# Side-chain replacements in an antibody against an Lrp/AsnC family regulator

The target is an Lrp/AsnC family transcriptional regulator.

Target sequence: MQSGNDSRMRAFILVHARPGKASGLAEQIRKIRGITAADAVTGDYDIIAVCEVADVKALGDLILDGLHRVEGIDKTSTCIVVG

Starting antibody Fv, numbered sequentially along each chain: VH: QVQLQQSGPRLVRPSQTLSLTCAISGDSVSSKYGSWSWIRQSPSRGLEWLGRTVYFLGWLNYYAVSVKSRITVNPDTSRNQFTLQLNSVTPEDTALYYCARGVVFERPRPPFDYWGQGTLVTVSS VL: QSALTQPASVSGSPGQSITISCTGTSSDIGGLNAVSWYQQHPDKAPKVLLYDVSKRASGVSSRFSGSKSGNTASLTISGLQAEDQADYHCSSFAEGSRFVFGGGTKLTVL

Co-folded model of the target and the binder:
């Protein structure tokens, strides 16, 4: 017996913005399908986004097709929720 | 510093499977920032991306629609290489085949920054 | 038929500037800033020149520049030199996680 909710993935995506490009970036990221939150933060990264997707393939597609299209993103690091 | 060395047969008969290997030095096939592609070139079609594999919590494969029913790209971490298998070939699959490395999850993101030397594969009776 | 349209050939004299166009649909090229350009000399593998529309790869001369407007990307080579004679290919990271290429342009330096 499988539950669809048990197989969904949550991830935190840590985003470095290009210098001078952080303004408005969280709002653009929030528009991406699968992103449930995105906030500017202090610390080593500029934005933390939260996503919820069906599986690893969908997460890869969100990053490769969604996030990396956004002007102003320098790089990303993905942390999958495991607990 | 990254080098891609190709190997495989140069003549394949119609309906058979084309198999090519790309050996990697100076990087790991399981590097989380690398993606590993096959691209072919013919006079009539120019360059044509066939597919790639990317390591992201497991292997993710992406294939061009034109070949997705016949293609497999397989990584091999123990030998640090990746392979192309293209089933049911026809003379229209005759081309110069390249493997290429790309960078993902990092900017700047050159999609094909290192290429193998190329393998001319002829499909004929 | 290639997804991206390039002129089949372009020629120029040493010292001149030339521009190679690369045009496609909005889904293949228009909504993305993920265009790359490759130089290919005879019997050699392609070599990346530009990526992300205008960024030069390591070691590439500033004589090579790129731009994009709408569905058309352009490669410009200034100060044309004999060694620039080669084939030039554009590529785009298209919608749906696909890579598409242009048909290629043969540059002749006269």
């Amino acid at each position: 017996m499988q539950s669809g909710n048990d197989s969904r993935m949550r991830a935190f995506i840590l985003v470095h913005a290009r210098p001078g490009k952080a303004s408005g970036l969280a709002e653009q990221i929030r528009k991406i399908r699968g992103i449930t939150a995105a906030d500017a933060v202090t610390g080593d990264y500029d934005i933390i986004a939260v996503c919820e997707v069906a599986d690893v393939k969908a997460l890869g597609d969100l990053i490769l097709d969604g996030l990396h299209r956004v002007e102003g993103i320098d790089k990303t690091s993905t942390c999958i929720v495991v607990g | 510093q990254v080098q891609l060395q190709q190997s495989g047969p140069r003549l394949v008969r119609p309906s058979q499977t084309l198999s090519l290997t790309c050996a990697i030095s100076g990087d790991s096939v399981s590097s989380k920032y690398g993606s590993w592609s096959w691209i072919r070139q013919s006079p009539s079609r120019g360059l044509e991306w066939l597919g790639r594999t990317v390591y992201f919590l497991g292997w993710l494969n992406y294939y061009a629609v034109s070949v997705k029913s016949r293609i497999t790209v397989n990584p091999d971490t123990s030998r640090n290489q990746f392979t192309l298998q293209l089933n049911s070939v026809t003379p229209e699959d005759t081309a110069l085949y390249y493997c290429a490395r790309g960078v993902v999850f990092e900017r700047p993101r050159p999609p094909f920054d290192y290429w193998g030397q190329g393998t001319l594969v002829t499909v004929s009776s | 038929q290639s997804a991206l349209t390039q002129p089949a050939s372009v020629s120029g004299s040493p010292g001149q500037s030339i521009t190679i166009s690369c045009t496609g649909t909005s889904s293949d090229i228009g909504g993305l800033n993920a265009v790359s350009w490759y130089q290919q000399h005879p019997d050699k593998a392609p070599k990346v020149l530009l990526y992300d529309v205008s960024k030069r790869a390591s070691g590439v001369s500033s004589r090579f520049s790129g731009s994009k407007s709408g569905n058309t990307a352009s490669l410009t080579i200034s100060g044309l030199q004999a060694e620039d004679q080669a084939d030039y290919h554009c590529s785009s990271f298209a919608e749906g996680s696909r890579f598409v290429f242009g048909g290629g342009t043969k540059l002749t330096v006269l």

All structures and outcomes here are computed predictions, untested by experiment.

## Heavy-chain F56K

The starting design is the first reference. Its heavy-chain Phe56, in CDR-H2, rests against Val56, Leu59, Gly60 and Ile63 on a target helix. What happens if it becomes lysine?

The variant ranks worse and cannot be placed confidently on the target. The patch is nonpolar, so it probably offers nothing to offset burying a charge.

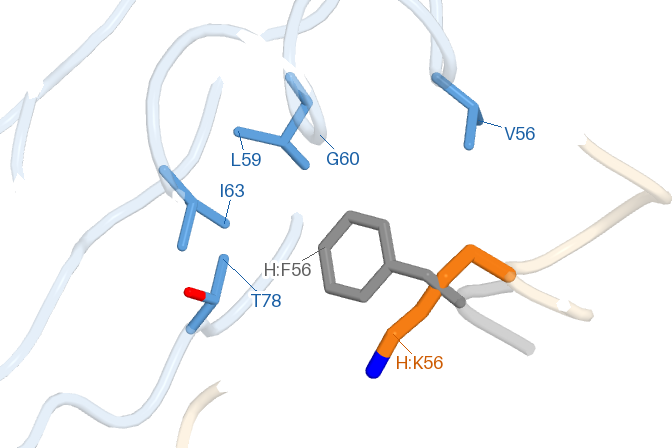
Heavy-chain F56K, with the old side chain gray, the new one orange, and target Val56, Leu59, Gly60, Ile63 and Thr78 blue. These views use one predicted model apiece and draw its polar contacts as dashes; the text counts only contacts that most of the models share.

## Heavy-chain F56G and light-chain L32I

What if glycine replaces that same phenylalanine, while light-chain Leu32, which touches target Arg69 from CDR-L1, becomes isoleucine?

The pair is predicted to weaken binding, and no reliable pose emerges. Glycine would leave the nonpolar patch uncovered and loosen the loop, though the isoleucine may contribute too.

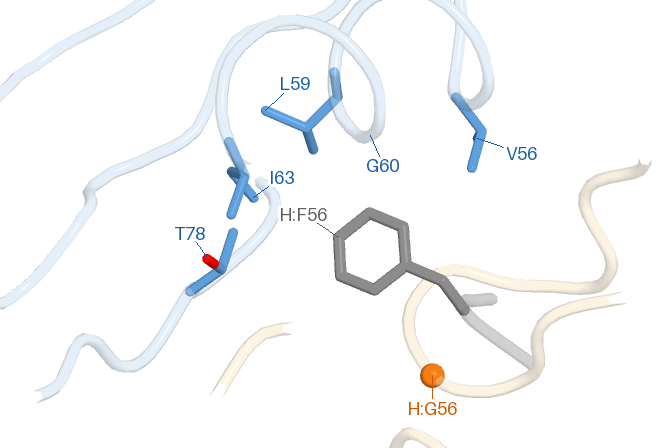
Heavy-chain F56G beside target Val56, Leu59, Gly60, Ile63 and Thr78.

## Light-chain L32Y/F93W/S97N

Light-chain Leu32 touches target Arg69. In CDR-L3, Phe93 meets target Leu64, and Ser97 grazes target Asp61 and Asp65. How do tyrosine, tryptophan and asparagine fare in their respective places?

This variant ranks far better and becomes the reference. Tyr32 keeps the contact with target Arg69, while Trp93 lies against target Leu64 and Arg69, hydrogen-bonding to the latter through its own backbone. Asn97 only skims the helix. Heavy-chain Glu106 also gains contact with target Lys75, and heavy-chain Arg109 bonds to target His68. Broad aromatic rings plausibly suit the target arginine's flat charged end, but no single replacement can be credited.

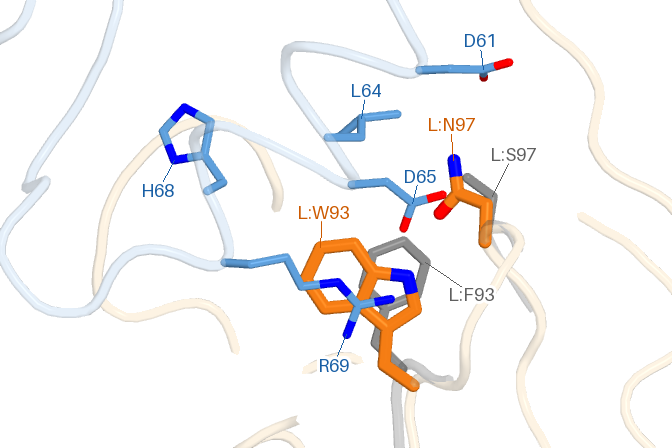
Light-chain F93W/S97N with target Asp61, Leu64, Asp65, His68 and Arg69.

## Heavy-chain F56H/F105E

Heavy-chain Phe56 now covers target Leu59, Gly60, Ile63 and Thr78, and Phe105 in CDR-H3 covers target Ile63 and Leu64. What do histidine at 56 and glutamate at 105 bring?

They bring a predicted loss. His56 retains only target Ile63, and Glu105 leaves its nonpolar partners for target His68. Both new side chains are probably too polar for this helix face.

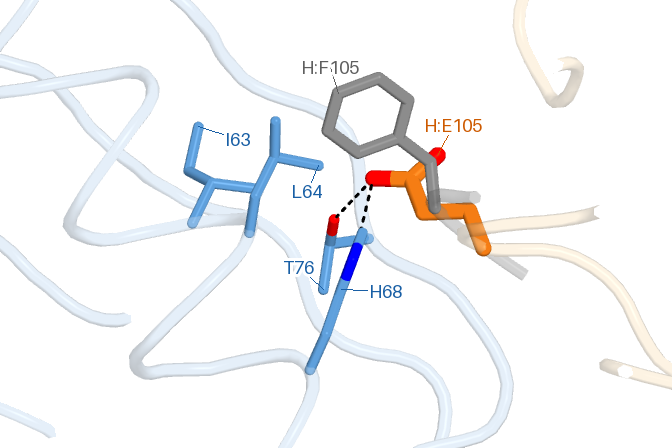
Heavy-chain F105E among target Ile63, Leu64, His68 and Thr76.

## Heavy-chain L60N/V104M

Heavy-chain Leu60, in CDR-H2, lies against target Lys57, and Val104, in CDR-H3, against target Leu64. What follows when they become asparagine and methionine?

The variant ranks far worse, with no dependable pose. Asparagine may be a poor partner for the lysine's hydrocarbon stem, or methionine may crowd a space that fits valine.

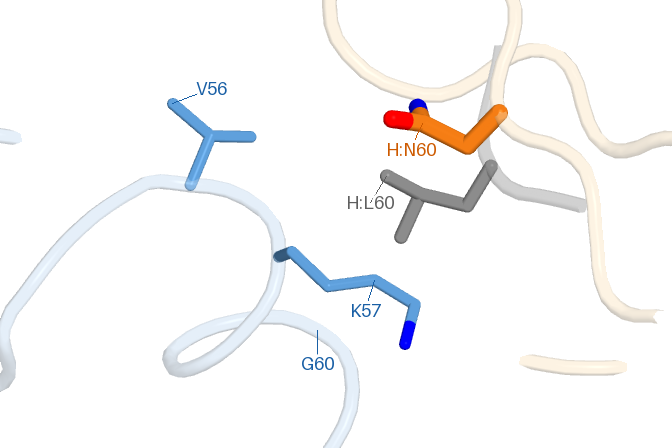
Heavy-chain L60N, laid onto the reference pose, with target Val56, Lys57 and Gly60.

## Heavy-chain R107S/R109F

In CDR-H3, Arg107 hydrogen-bonds to the backbone of target Val70, Glu71 and Ile73, and pairs backbone to backbone with target Asp74. Heavy-chain Arg109 bonds to both side chain and backbone of target His68. Can serine and phenylalanine stand in?

Binding is predicted to weaken greatly, and the antibody's placement becomes uncertain. The replacements remove two long hydrogen-bond donors at once, so either could be responsible.

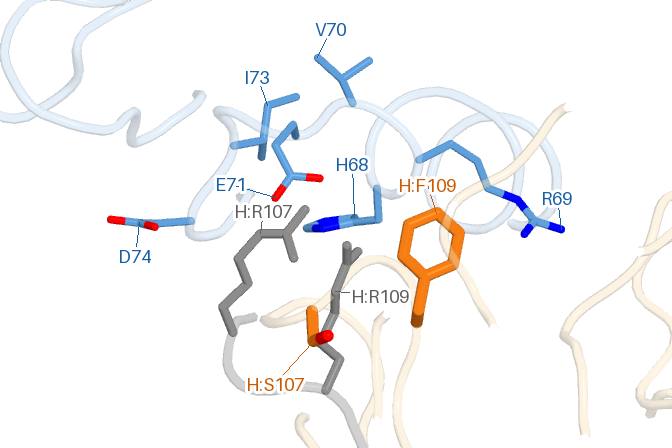
Heavy-chain R107S/R109F, laid onto the reference pose, with target His68, Val70, Glu71, Ile73 and Asp74.

## Heavy-chain E106D

Heavy-chain Glu106, in CDR-H3, leans on Lys75 in a target strand. What happens with aspartate, equally charged but one carbon shorter?

It ranks worse. Asp106 touches target Ser77 instead, and heavy-chain Arg107 loses its bonds to the backbone of target Ile73 and Asp74. The shorter side chain seems to alter how the loop lies along the strand.

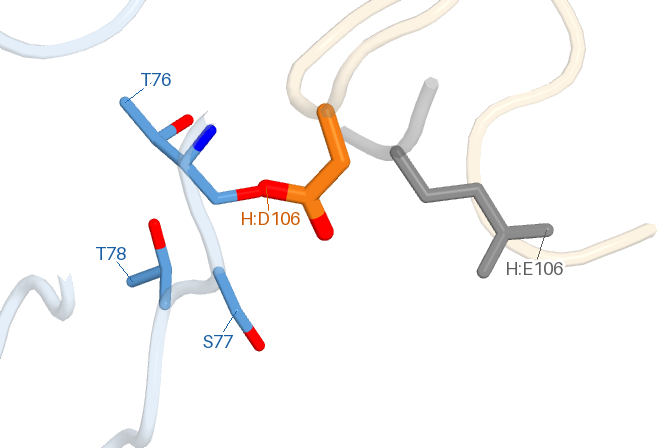
Heavy-chain E106D near target Thr76, Ser77 and Thr78, with the reference antibody laid onto the new pose.

## Heavy-chain E106D and light-chain A34F/W93Y

Suppose aspartate again replaces the glutamate beside target Lys75. Light-chain Ala34, which brushes target Arg69, also becomes phenylalanine, and light-chain Trp93, on target Leu64 and Arg69, becomes tyrosine. How does the combination rank?

It ranks far worse, and the pose shifts. Asp106 scarcely reaches target Thr76, Phe34 finds no lasting partner, and Tyr93 touches target Leu64 and bonds to Asp65. Heavy-chain Tyr62 loses its hydrogen bond to target Asp61. Added bulk at 34 may displace the antibody, compounding the aspartate's cost.

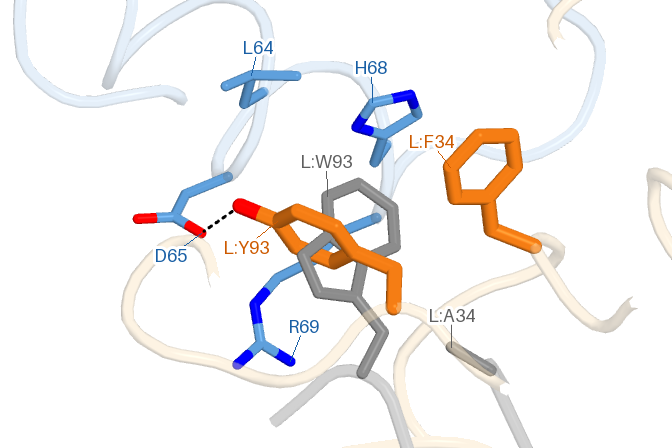
Light-chain A34F/W93Y with target Leu64, Asp65, His68 and Arg69.

## Heavy-chain F105V/R109K

Heavy-chain Phe105 sits on target Ile63 and Leu64, and heavy-chain Arg109 holds target His68. Valine keeps the first position nonpolar and lysine keeps the second positive. What is the effect?

The result is a predicted loss. Val105 still reaches both partners, but Lys109 makes no stable contact, and heavy-chain Arg107 loses its bonds to target Ile73 and Asp74. Lysine probably cannot reproduce arginine's spread of hydrogen bonds, although valine's smaller surface may also matter.

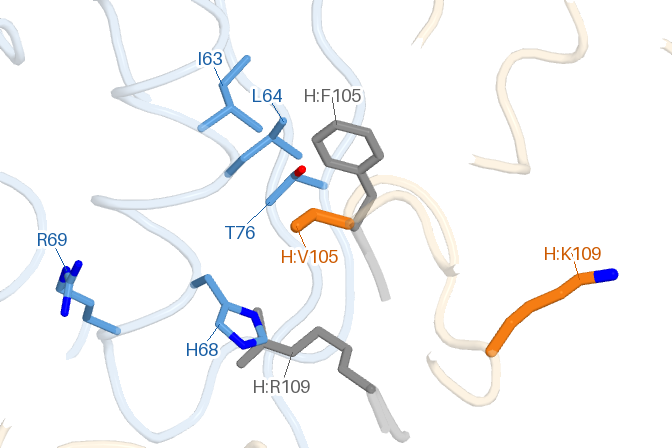
Heavy-chain F105V/R109K with target Ile63, Leu64, His68, Arg69 and Thr76.

## Heavy-chain F105Q and light-chain Y32I

What if glutamine replaces heavy-chain Phe105 over target Ile63 and Leu64, and isoleucine replaces light-chain Tyr32 beside target Arg69?

Together they are predicted to weaken binding. Ile32 stays with target Arg69, but Gln105 only grazes target Lys75 and Thr76, and heavy-chain Arg109 loses a hydrogen bond to target His68. Lost nonpolar contact on the helix is a likely contributor.

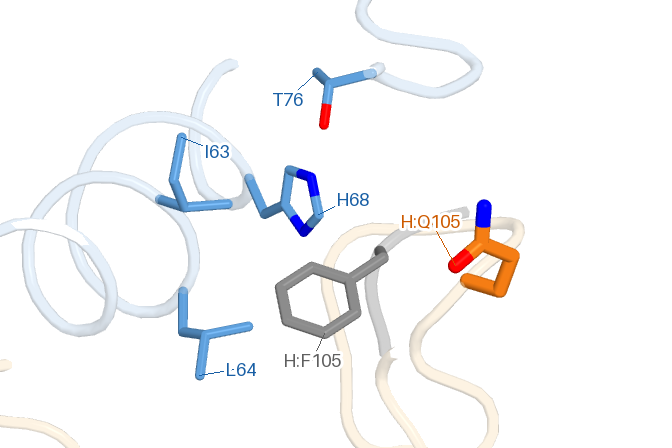
Heavy-chain F105Q among target Ile63, Leu64, His68 and Thr76.

## Heavy-chain F105G and light-chain Y32L/W93Y

Between them, heavy-chain Phe105 and light-chain Tyr32 and Trp93 cover target Ile63, Leu64 and Arg69. How do glycine, leucine and tyrosine compare?

The predicted loss is large. Gly105 has no consistent contact, Leu32 touches target His68 and Arg69, and Tyr93 bonds to the backbone of target Leu64. Removing so much aromatic surface probably leaves the helix poorly covered.

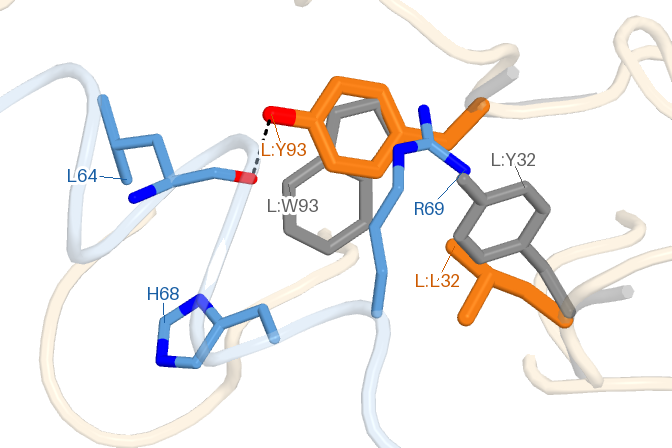
Light-chain Y32L/W93Y near target Leu64, His68 and Arg69, with the reference antibody laid onto the new pose.

## Heavy-chain L57V/L60F

In CDR-H2, Leu57 touches target Ile80 and Leu60 touches target Lys57. What comes of shrinking the first to valine and enlarging the second to phenylalanine?

The variant ranks worse. Both contacts survive, and Phe60 even adds target Val56, so the contacts do not explain this result.

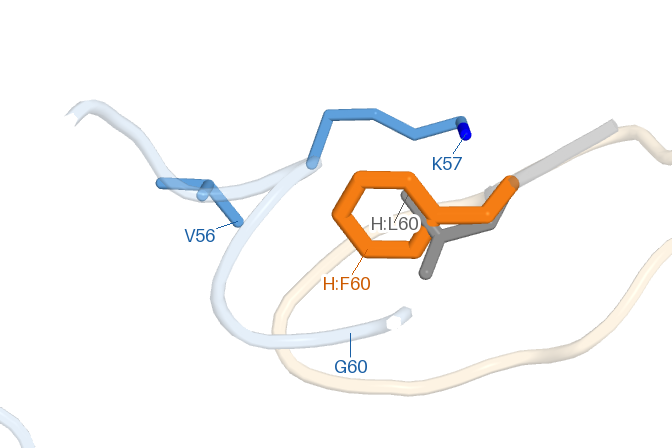
Heavy-chain L60F beside target Val56, Lys57 and Gly60.

## Heavy-chain L60Y and light-chain Y32F

Here tyrosine replaces heavy-chain Leu60 at target Lys57, and light-chain Tyr32, at target Arg69, sheds its hydroxyl to become phenylalanine. Which way does the prediction move?

Binding is predicted to weaken sharply, with no trustworthy pose to inspect. A ring may fit position 60 less well than leucine, and the missing hydroxyl at 32 could add to the cost.

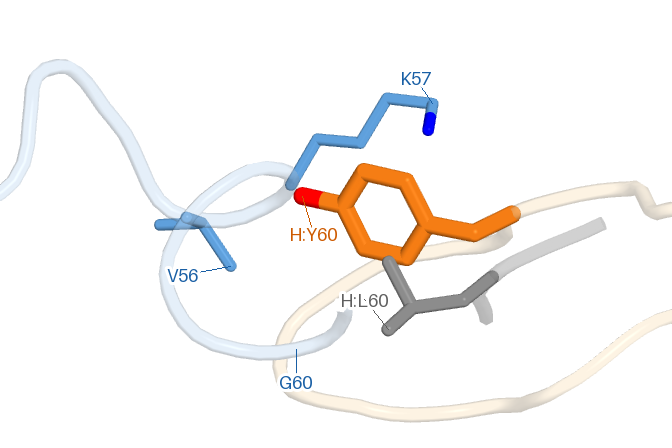
Heavy-chain L60Y beside target Val56, Lys57 and Gly60.

## Heavy-chain G58Q and light-chain W93Y

Heavy-chain Gly58, in CDR-H2, has no regular target partner, while light-chain Trp93 meets target Leu64 and Arg69. What happens with glutamine at 58 and tyrosine at 93?

This is a predicted gain, and both replacements enter the reference. Gln58 reaches target Val56, as does heavy-chain Leu57. Tyr93 gives up target Leu64 but keeps its contact and backbone bond with Arg69, and heavy-chain Arg109 adds a bond to the backbone of target Asp74. Better coverage of target Val56 may help, though neither replacement is tested alone.

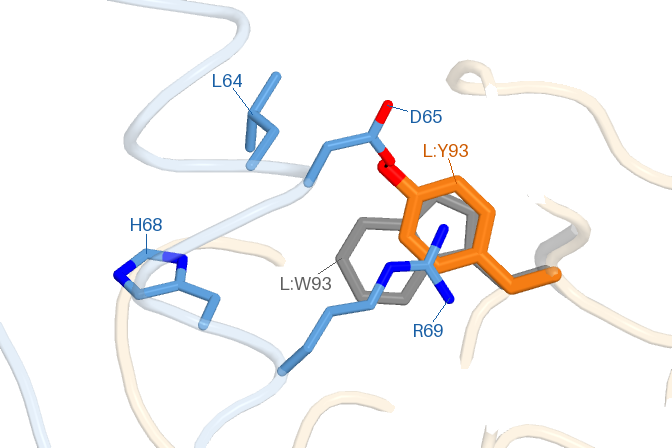
Light-chain W93Y with target Leu64, Asp65, His68 and Arg69.

## Heavy-chain V54L/R107L

Heavy-chain Val54, in CDR-H2, makes no sustained contact. Heavy-chain Arg107 bonds to the backbone of target Val70, Glu71, Ile73 and Asp74, and lies against the similarly charged target Arg18. What if both become leucine?

The variant ranks better and is the new reference. Leu54 reaches target Leu64. Leu107 gives up the side-chain hydrogen bonds, yet rests on target Arg18 and Asp74 and keeps the backbone pairing with Asp74. Relief of charge repulsion, added nonpolar contact, or both may outweigh the lost bonds.

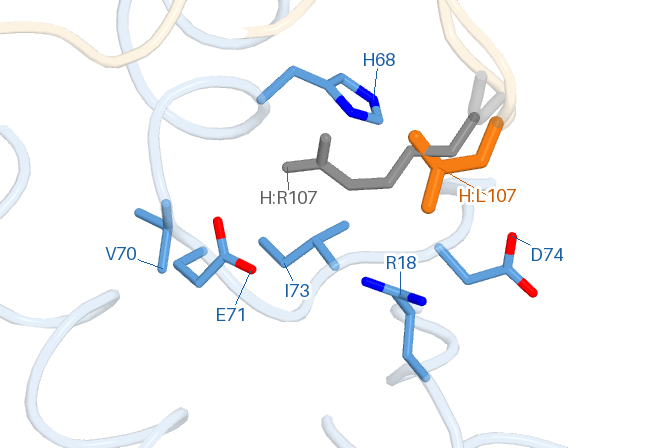
Heavy-chain R107L with target Arg18, Val70, Glu71, Ile73 and Asp74.

## Light-chain Y93F

Light-chain Tyr93 touches target Arg69 and bonds to it through its own backbone. What does phenylalanine, the starting residue, do in these surroundings?

It is predicted to strengthen binding and is carried forward. Phe93 settles against target Asp65 and His68, and light-chain Asn97 gains a bond to the backbone of target Asp61, although heavy-chain Leu54 leaves target Leu64. Without a hydroxyl to accommodate, the ring may sit more comfortably on the helix.

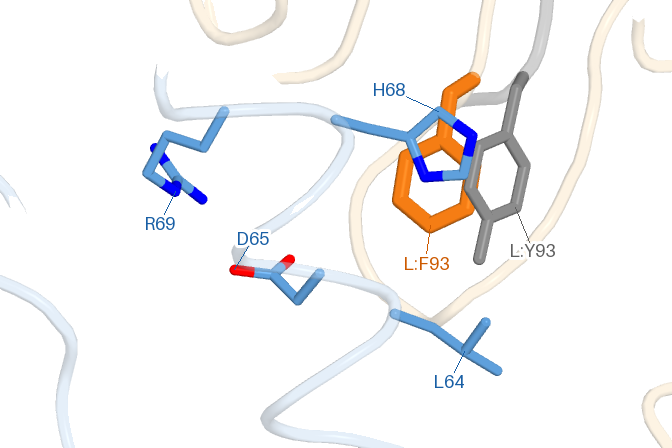
Light-chain Y93F with target Leu64, Asp65, His68 and Arg69.

## Light-chain Y32H

Light-chain Tyr32 now lies across target Asp65, His68 and Arg69, hydrogen-bonding to Asp65 and Arg69. How does histidine, another polar ring, compare?

It ranks far worse. His32 still bonds to target Asp65 and touches His68 and Arg69, but the bond to Arg69 disappears. Light-chain Asn33 and heavy-chain Arg109 also lose bonds to the target backbone. Tyrosine's longer reach probably supports this wider network.

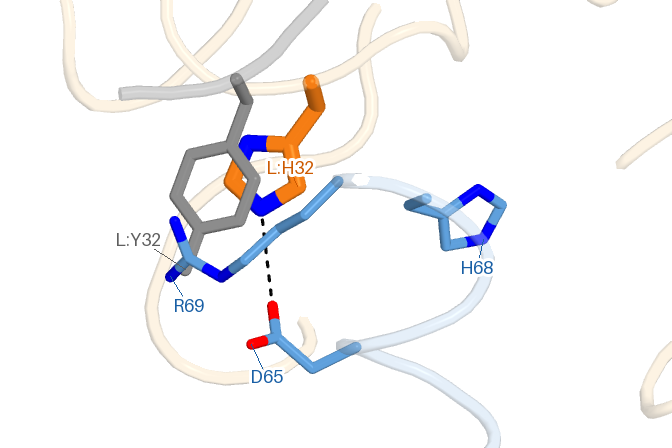
Light-chain Y32H with target Asp65, His68 and Arg69.

## Heavy-chain V54L/G58Q/R107L and light-chain L32Y/S97N

The best design overall is the reference left by light-chain Y93F. It ranks far better than the start and has a confidently predicted interface.

Its sequence: VH: QVQLQQSGPRLVRPSQTLSLTCAISGDSVSSKYGSWSWIRQSPSRGLEWLGRTLYFLQWLNYYAVSVKSRITVNPDTSRNQFTLQLNSVTPEDTALYYCARGVVFELPRPPFDYWGQGTLVTVSS VL: QSALTQPASVSGSPGQSITISCTGTSSDIGGYNAVSWYQQHPDKAPKVLLYDVSKRASGVSSRFSGSKSGNTASLTISGLQAEDQADYHCSSFAEGNRFVFGGGTKLTVL

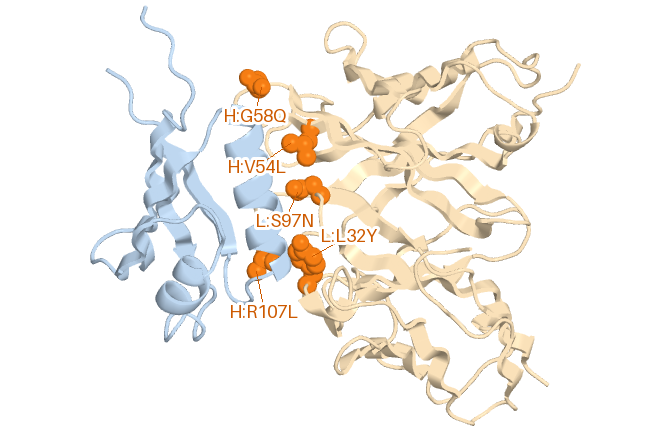
The final complex, with the target pale blue, the antibody pale orange and side chains that differ from the start as orange spheres.

On the target's helical face, the predictions favor nonpolar cover: heavy-chain Phe56 and Phe105 over target Leu59, Gly60, Ile63 and Leu64, flanked by heavy-chain Leu57, Leu60 and Val104. At the edge, heavy-chain Gln58 meets target Val56, and framework Tyr62 bonds to target Asp61.

Around target Asp65, His68 and Arg69, they favor a hydrogen-bonding tyrosine at light-chain 32 and, in the final setting, phenylalanine over tyrosine at light-chain 93. Along target Ile73 to Lys75, they favor heavy-chain Glu106 for its reach, Arg109 for its hydrogen bonds, and an uncharged Leu107 that preserves the backbone pairing near target Arg18.

The clearest replacements to avoid are heavy-chain F56K and E106D and light-chain Y32H, each a predicted loss on its own. Combined variants also argue, less directly, against small or polar residues at heavy-chain 56 and 105, added bulk at light-chain 34, and replacing heavy-chain Leu60 or Arg109.